Substitutions at the interface of a minibinder for a DUF2188 protein

The target was a DUF2188 domain-containing protein from Bhargavaea.

Target sequence: MGKNIHVIPVDDRWGVKAEGESEPSQVVDTQEEAFEIGRELAKQERSELLIHGEDGQIRERNTYGKDPFPPRG

Starting minibinder: LTTLRFEIPVSFERLLEIAEQNGFNVNRLRPGKAVLAPKNPSYGNYVITLKSPTTVEVSPRDPDYDTPERIEYRKRRLEEIIEEAKQ

Predicted starting complex, target first:
């Protein structure tokens, strides 16, 4: 199971960053573009994708880990 | 891919505010489109899209991971939020 993937605001654009790295691996124009890139990376890592808002709050968390369908917990 | 449709008794933005007050993080993507993210991540996240002044459609954020259990939970939670909006 790999590192979690973060989608973060970078000025007026959006960065895709693996947890523990100092810089985004990609910076793209829109959150939706960054989401698509981050989702595929998180699926490959079997980890979580965390999307940060422009205010720094976590707006959404998607899990692709050990139990990607955890309806009970 | 299962898309659910709901009539809403309030504006789209007001519905999102009510969802935020009732256990969701909201990721606003553009006017008339947002993600409702339950604070408990177990049930997945939903895309909600305004289709008319009084109608929304709701679909899974990640269709490949959707399940009947996730679909039923999403339906129930949307019904609860809409009922709260009528209060």
């Amino acid at each position: 199971m790999g590192k979690n993937i973060h989608v973060i605001p970078v000025d007026d654009r959006w960065g895709v960053k693996a947890e523990g790295e100092s810089e985004p691996s990609q910076v793209v124009d829109t959150q939706e573009e960054a989401f698509e890139i981050g989702r595929e990376l998180a699926k490959q890592e079997r980890s979580e994708l965390l999307i940060h808002g422009e205010d720094g709050q976590i707006r959404e968390r998607n899990t692709y880990g050990k139990d990607p369908f955890p309806p009970r917990g | 891919l299962t898309t659910l449709r709901f009539e809403i008794p309030v504006s789209f933005e007001r519905l999102l505010e009510i969802a935020e007050q009732n256990g969701f993080n909201v990721n606003r993507l553009r006017p008339g489109k947002a993600v409702l993210a339950p604070k408990n991540p177990s049930y997945g996240n939903y895309v909600i899209t305004l289709k008319s002044p009084t109608t929304v459609e709701v679909s899974p954020r990640d269709p490949d991971y959707d399940t009947p259990e996730r679909i039923e939970y999403r339906k129930r939670r949307l019904e609860e939020i809409i009922e709260e909006a009528k209060q």

All structures and binding outcomes reported here were computed, and none was measured.

The first step introduced L29F+N45E+Y65F+E69M. In the binder's loops, Asn45 had hydrogen-bonded to target Asn62 and the target Arg61 backbone, while Tyr65 lay against target Lys43, Tyr64, Pro68 and Phe69. The variant ranked far lower and could not be placed reliably, perhaps partly because a glutamate side chain cannot donate hydrogen bonds as asparagine does.

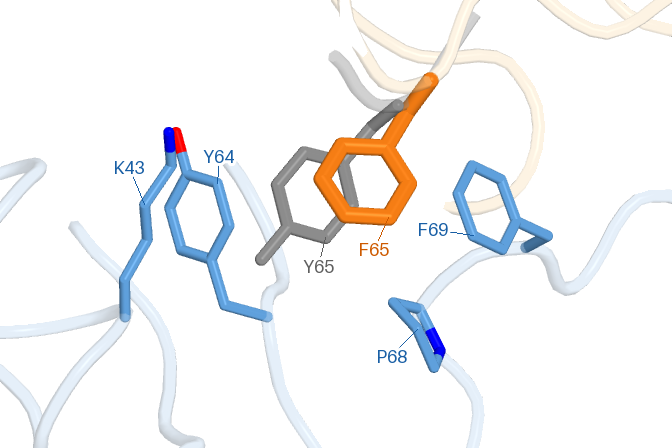
Y65F laid onto the earlier pose, with the old side chain gray, the new one orange, and target Lys43, Tyr64, Pro68 and Phe69 blue. Each close-up shows one of several predicted models, with close polar atoms joined by dashes; the text follows the consensus of the predictions, so the two can differ.

N45Y+Y65K altered the same two loop contacts. Predicted affinity was lower, and the pose was uncertain. Losing either a compact amide or an aromatic packing surface could have been responsible.

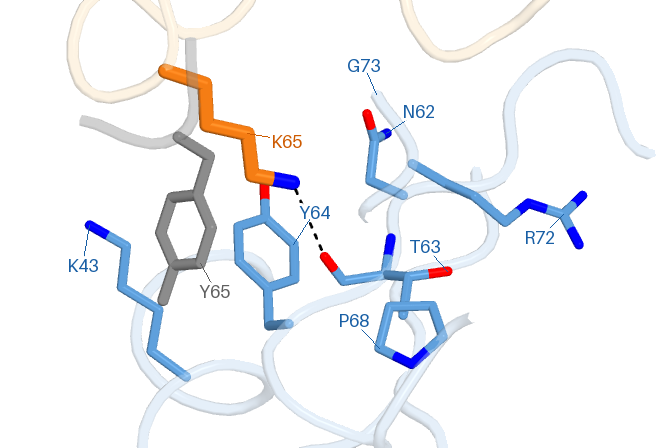
Y65K near target Lys43, Tyr64 and Pro68.

In A37K+E69S, binder Ala37 on strand 3 had rested against target Glu60, whereas Glu69 on helix 2 had only grazed the target. The pair was predicted to impair binding severely. No dependable pose emerged, but lysine may have been too long for the alanine site.

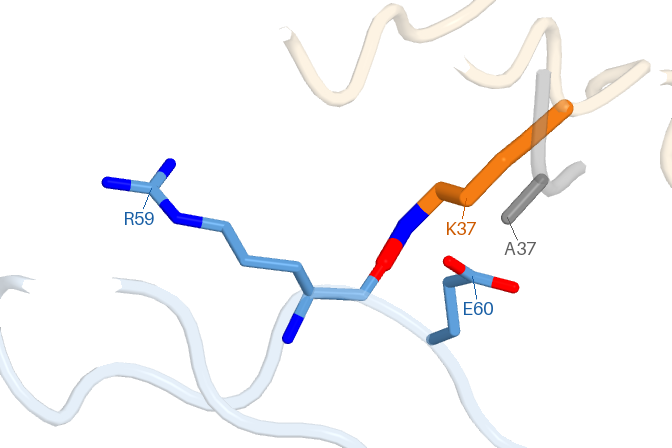
A37K beside target Arg59 and Glu60.

Y43L+D62F+Y65R+E69Q included binder Tyr43, which had touched target Pro71, and binder Asp62, which had formed a salt bridge with target Lys43 and a hydrogen bond with target Tyr64. The predicted effect was negative, with no clear binding mode. Phenylalanine could make neither polar bond, and replacing the tyrosines probably cost packing.

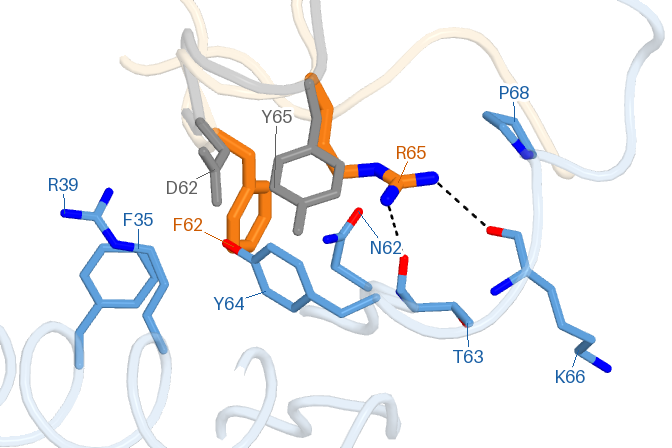
Y65R and D62F among target Phe35, Arg39, Tyr64 and Pro68.

The next step was N25L+P41K+E69G+R70L. Of these binder residues, only Arg70 had made substantial contact, hydrogen-bonding to the target Pro68 backbone and leaning on target Phe69. The ranking was essentially unchanged, so the starting design remained the parent sequence. Binder Leu25 met target Arg59, binder Leu70 met target Pro70, and binder Lys41 made a backbone hydrogen bond to target Arg61. Together with new hydrogen bonds from binder Lys39 and Ser42, these gains may have offset losses around target Pro68 and Phe69.

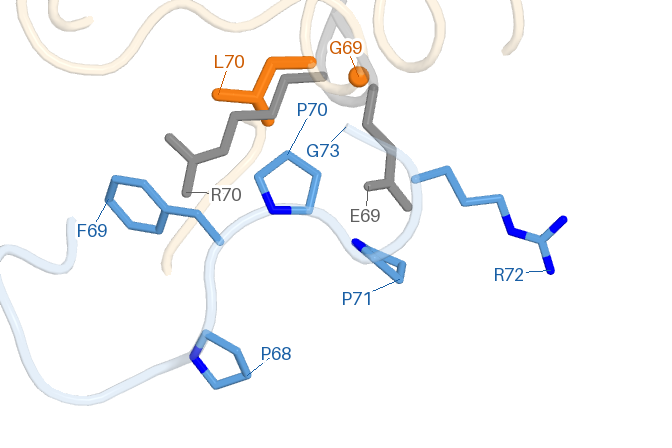
R70L and E69G alongside the target segment from Pro68 to Gly73.

N27H+L29Y+V35I+R70Y reached into the binder's sheet, where Asn27 had hydrogen-bonded to target Gln31, Arg59 and Glu60, and binder Val35 had contacted that glutamate. The set was predicted to destabilize the complex greatly and gave no trustworthy pose. Larger side chains may have crowded this face of the sheet.

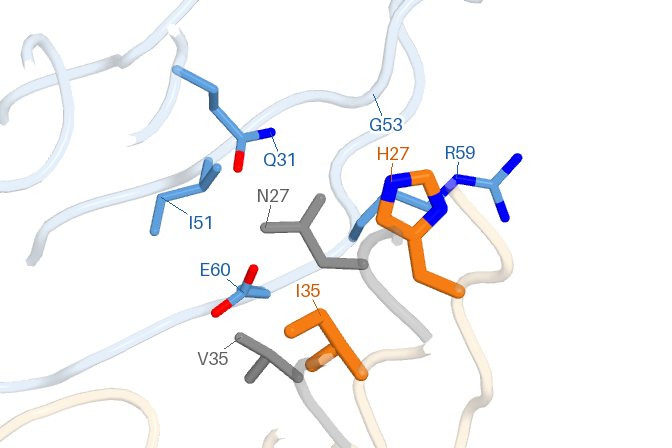
N27H and V35I with target Gln31, Arg59 and Glu60.

L29F+R61G+D62H+E69F replaced binder Asp62 along with its neighbor Arg61, which had lain against target Phe35 and paired with target Glu60. Predicted affinity was far lower. The geometry was unresolved, although the loss of both residues' salt bridges was a plausible cause.

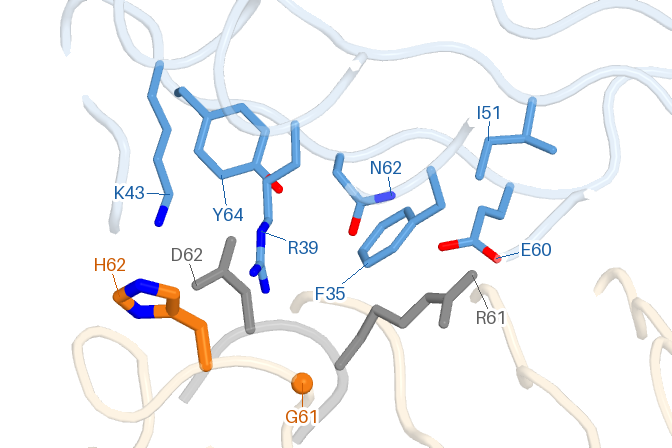
D62H and R61G laid onto the earlier pose, near target Phe35, Lys43, Glu60 and Tyr64.

N25Q+R70M changed binder Asn25, which had skimmed target Ile58 and Arg59, and binder Arg70, the partner of target Pro68 and Phe69. It ranked lower. Binder Gln25 reached target Arg59, but binder Met70 found no lasting partner, and binder Asp62 and Tyr65 lost their contacts with target Lys43. Since Arg70 had earlier been replaced without net cost, the difference may have lain in poorer compensation here.

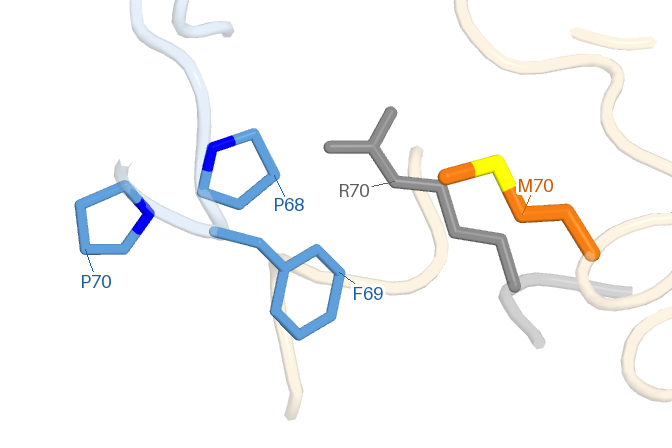
R70M near target Pro68, Phe69 and Pro70.

V26A+L29V+R61E+D64T altered two marginal strand contacts and the binder's salt bridges from Arg61 to target Glu60 and from Asp64 to target Lys43. The predicted effect was strongly negative, and placement was unreliable. Neither bridge could persist, and the new glutamate might have repelled target Glu60.

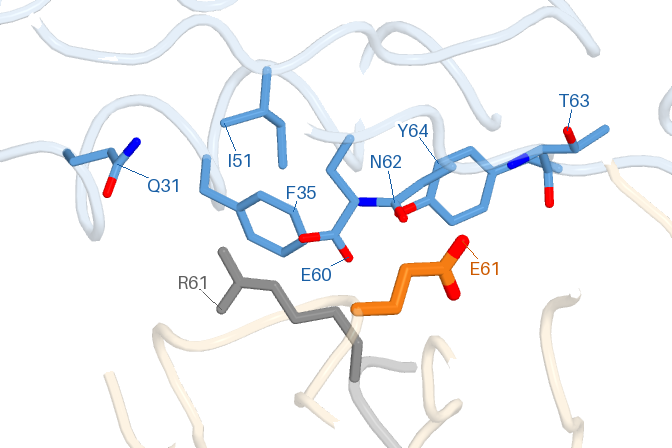
R61E among target Phe35, Ile51 and Glu60.

N27F+R61Y exchanged two polar partners of target Glu60 for aromatic residues. This variant ranked far below the parent sequence and lacked a credible pose. The rings probably could not supply the hydrogen bonding and countercharge that suited the carboxylate.

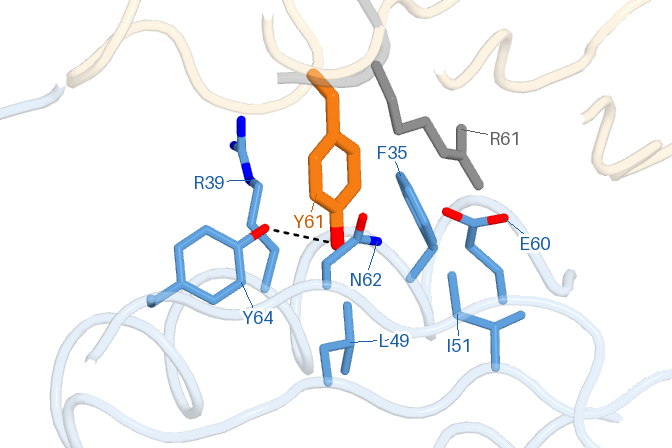
R61Y with target Phe35, Arg39 and Glu60.

N27Q+R70L lengthened the binder amide that had bonded to target Gln31, Arg59 and Glu60, and replaced the arginine beside target Pro68. It was predicted to impair binding, leaving the pose in doubt. Because R70L had been tolerated in another combination, glutamine's extra methylene was the likelier cause, though it was not tested alone.

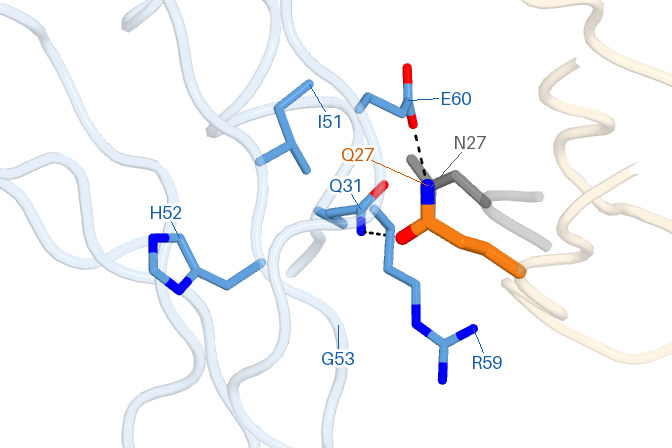
N27Q beside target Gln31, Arg59 and Glu60.

N27D+R61K+E69L+R70I again changed both polar partners of target Glu60, along with two residues of binder helix 2. Predicted affinity fell sharply, and no pose could be assigned with confidence. Aspartate may have placed a negative charge where the target glutamate needed a hydrogen-bond donor.

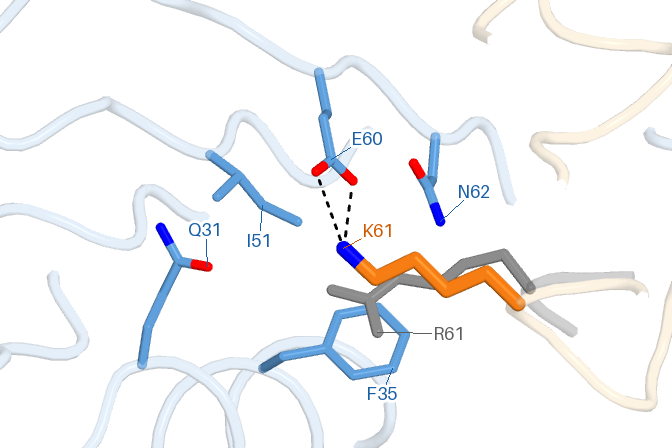
R61K near target Phe35, Ile51 and Glu60.

In N25S+L29I+N40D+D64E, binder Asn25 and Leu29 on strand 2 had only brushed the target, loop residue Asn40 had made no consistent contact, and Asp64 had paired with target Lys43. The variant ranked far higher and became the parent sequence. In a shifted pose, binder Ser25 hydrogen-bonded to the target Arg59 backbone, and binder Ile29 settled against target Glu32, which also gained a salt bridge from binder Lys33. Binder Glu64 kept the bridge to target Lys43, while binder Asp62 lost its own and Asp40 remained unengaged. A short hydroxyl side chain and a strand-favoring branched one may have seated the sheet better, with the longer acid preserving reach, but no single substitution could be credited.

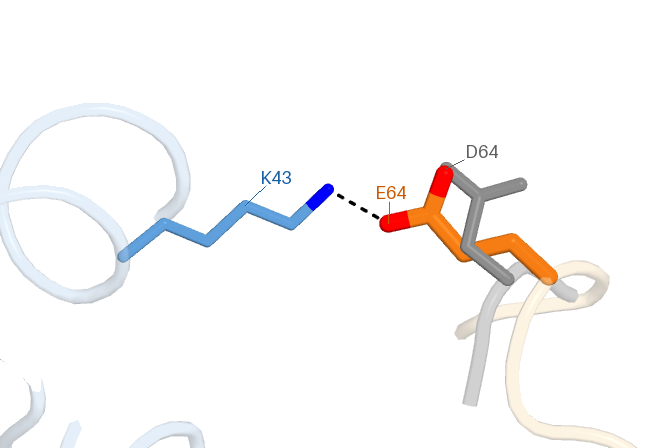
D64E with target Lys43.

I29W+A37I enlarged binder Ile29, which had contacted target Glu32, and binder Ala37, by then only near target Arg59. The pair was predicted to destabilize the complex markedly. No reliable structure resulted, but the outcome echoed earlier steps that added bulk to these strands.

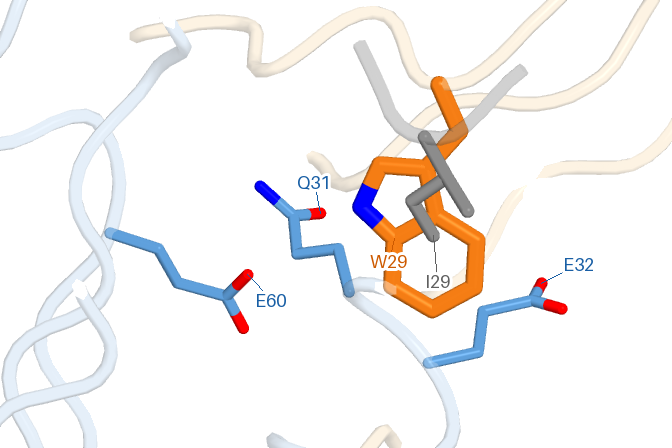
I29W near target Gln31, Glu32 and Glu60.

E20N+I29V changed binder Glu20 on helix 1, which had scarcely reached target Arg59, and shortened the side chain facing target Glu32. Predicted affinity was higher, and both substitutions were carried forward. Binder Val29 retained the contact with target Glu32, and binder Asn20 had no persistent partner. Valine thus appeared large enough, but the contacts did not explain the gain.

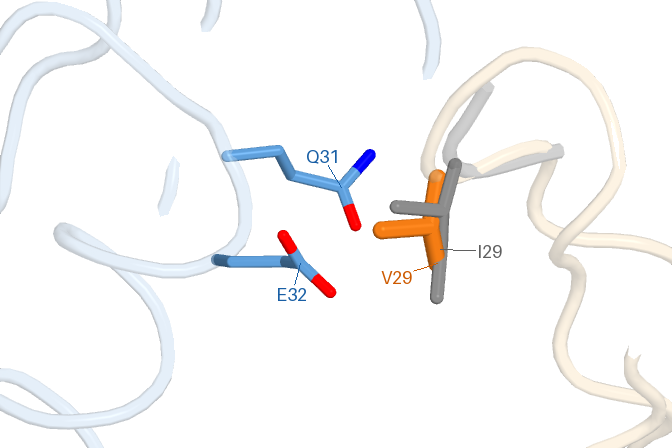
I29V beside target Gln31 and Glu32.

S25N+N27T+N45R+Y65S replaced the binder residues that had hydrogen-bonded along the target strand from Arg59 to Asn62, plus the tyrosine resting on target Tyr64 and Pro68. It ranked far lower, with no well-defined pose. Changes in side-chain length and shape probably disrupted the hydrogen-bond geometry, and serine offered little packing surface.

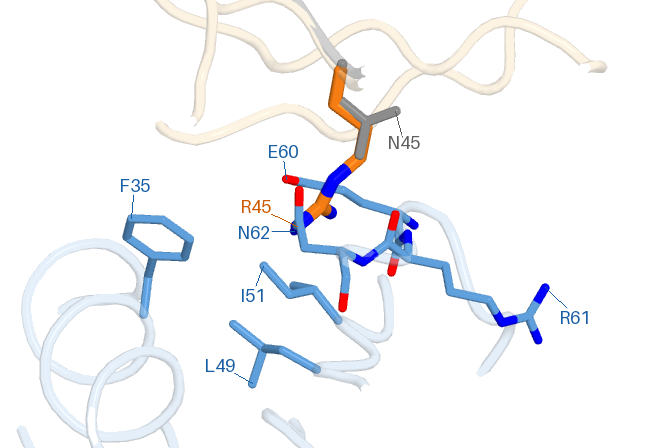
N45R laid onto the earlier pose, near target Glu60, Arg61 and Asn62.

N20E+V29L+T49L+E64D restored three starting residues and changed binder Thr49, which had lacked steady contact. Binder Val29 had touched target Glu32, and binder Glu64 had paired with target Lys43. The predicted effect was strongly negative. The pose shifted, and although binder Leu29 still met target Glu32, binder Asp64 formed no salt bridge. This suggested that glutamate's reach or branching near the backbone at position 29 mattered, though aspartate had made the bridge in the starting pose and the other substitutions could have contributed.

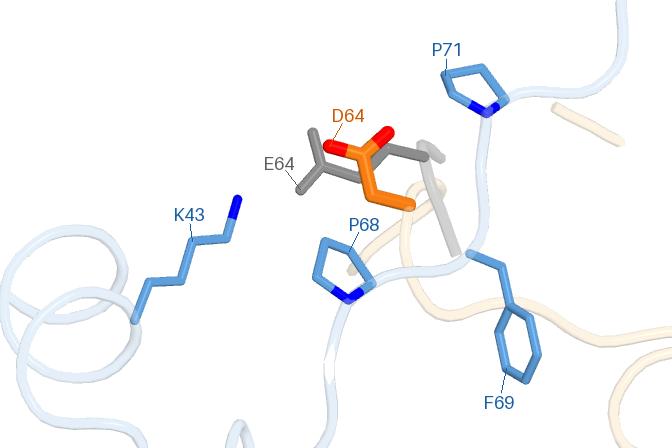
E64D among target Lys43, Pro68, Phe69 and Pro71.

V35A+R61K altered two binder residues that had contacted target Glu60, the arginine also lying against target Phe35. The pair was predicted to impair binding greatly. Both replacements kept those contacts, including the salt bridge, but binder Asn45 traded its hydrogen bond with the target Arg61 backbone for one with target Glu60. That rearrangement or looser packing may have been costly, although the contacts hardly accounted for so large a drop.

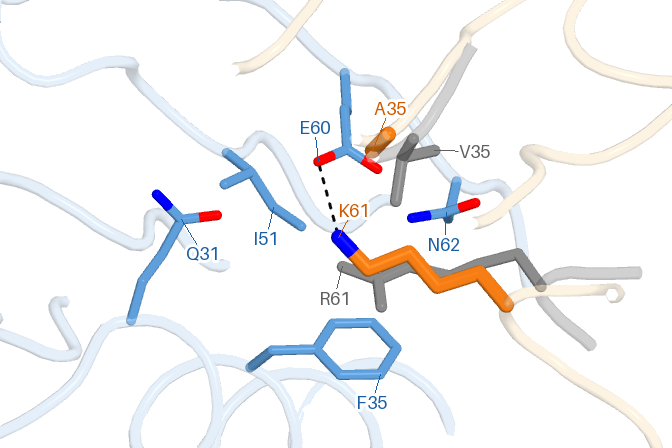
R61K and V35A with target Phe35, Glu60 and Asn62.

The best design overall carried E20N+N25S+L29V+N40D+D64E and ranked far higher than the start, with a confidently predicted interface.

Final sequence: LTTLRFEIPVSFERLLEIANQNGFSVNRVRPGKAVLAPKDPSYGNYVITLKSPTTVEVSPRDPEYDTPERIEYRKRRLEEIIEEAKQ

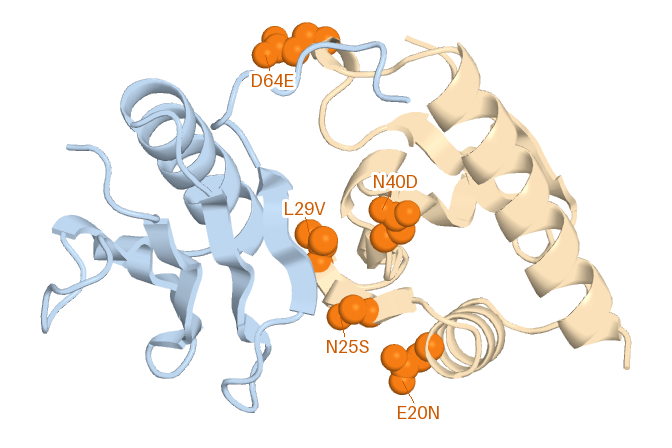
The final complex, with the target pale blue, the binder pale orange and side chains that differ from the start as orange spheres.

The predictions favored a binder that met the target strand from Arg59 to Asn62 with short polar side chains. Binder Ser25 bonded to the target Arg59 backbone, Asn27 to target Gln31 and Glu60, and Asn45 to target Asn62 and the target Arg61 backbone. Binder Val35 and Arg61 completed the surroundings of target Glu60, the arginine providing both countercharge and packing against target Phe35. On one flank, target Glu32 was suited by valine or isoleucine at binder position 29 and positive charges at binder Arg30 and Lys33. On the other, binder Asp62 and Glu64 paired with target Arg39 and Lys43, respectively, while binder Tyr65 covered target Tyr64 and Pro68, and binder Thr67 touched target Pro70.

The predictions disfavored variants that added bulk at binder positions 27, 29 or 37, replaced binder Asn27, Asn45, Arg61 or Tyr65 even conservatively, or removed the acids at positions 62 and 64. Because every step combined substitutions, these preferences were better supported as a pattern than for any one position.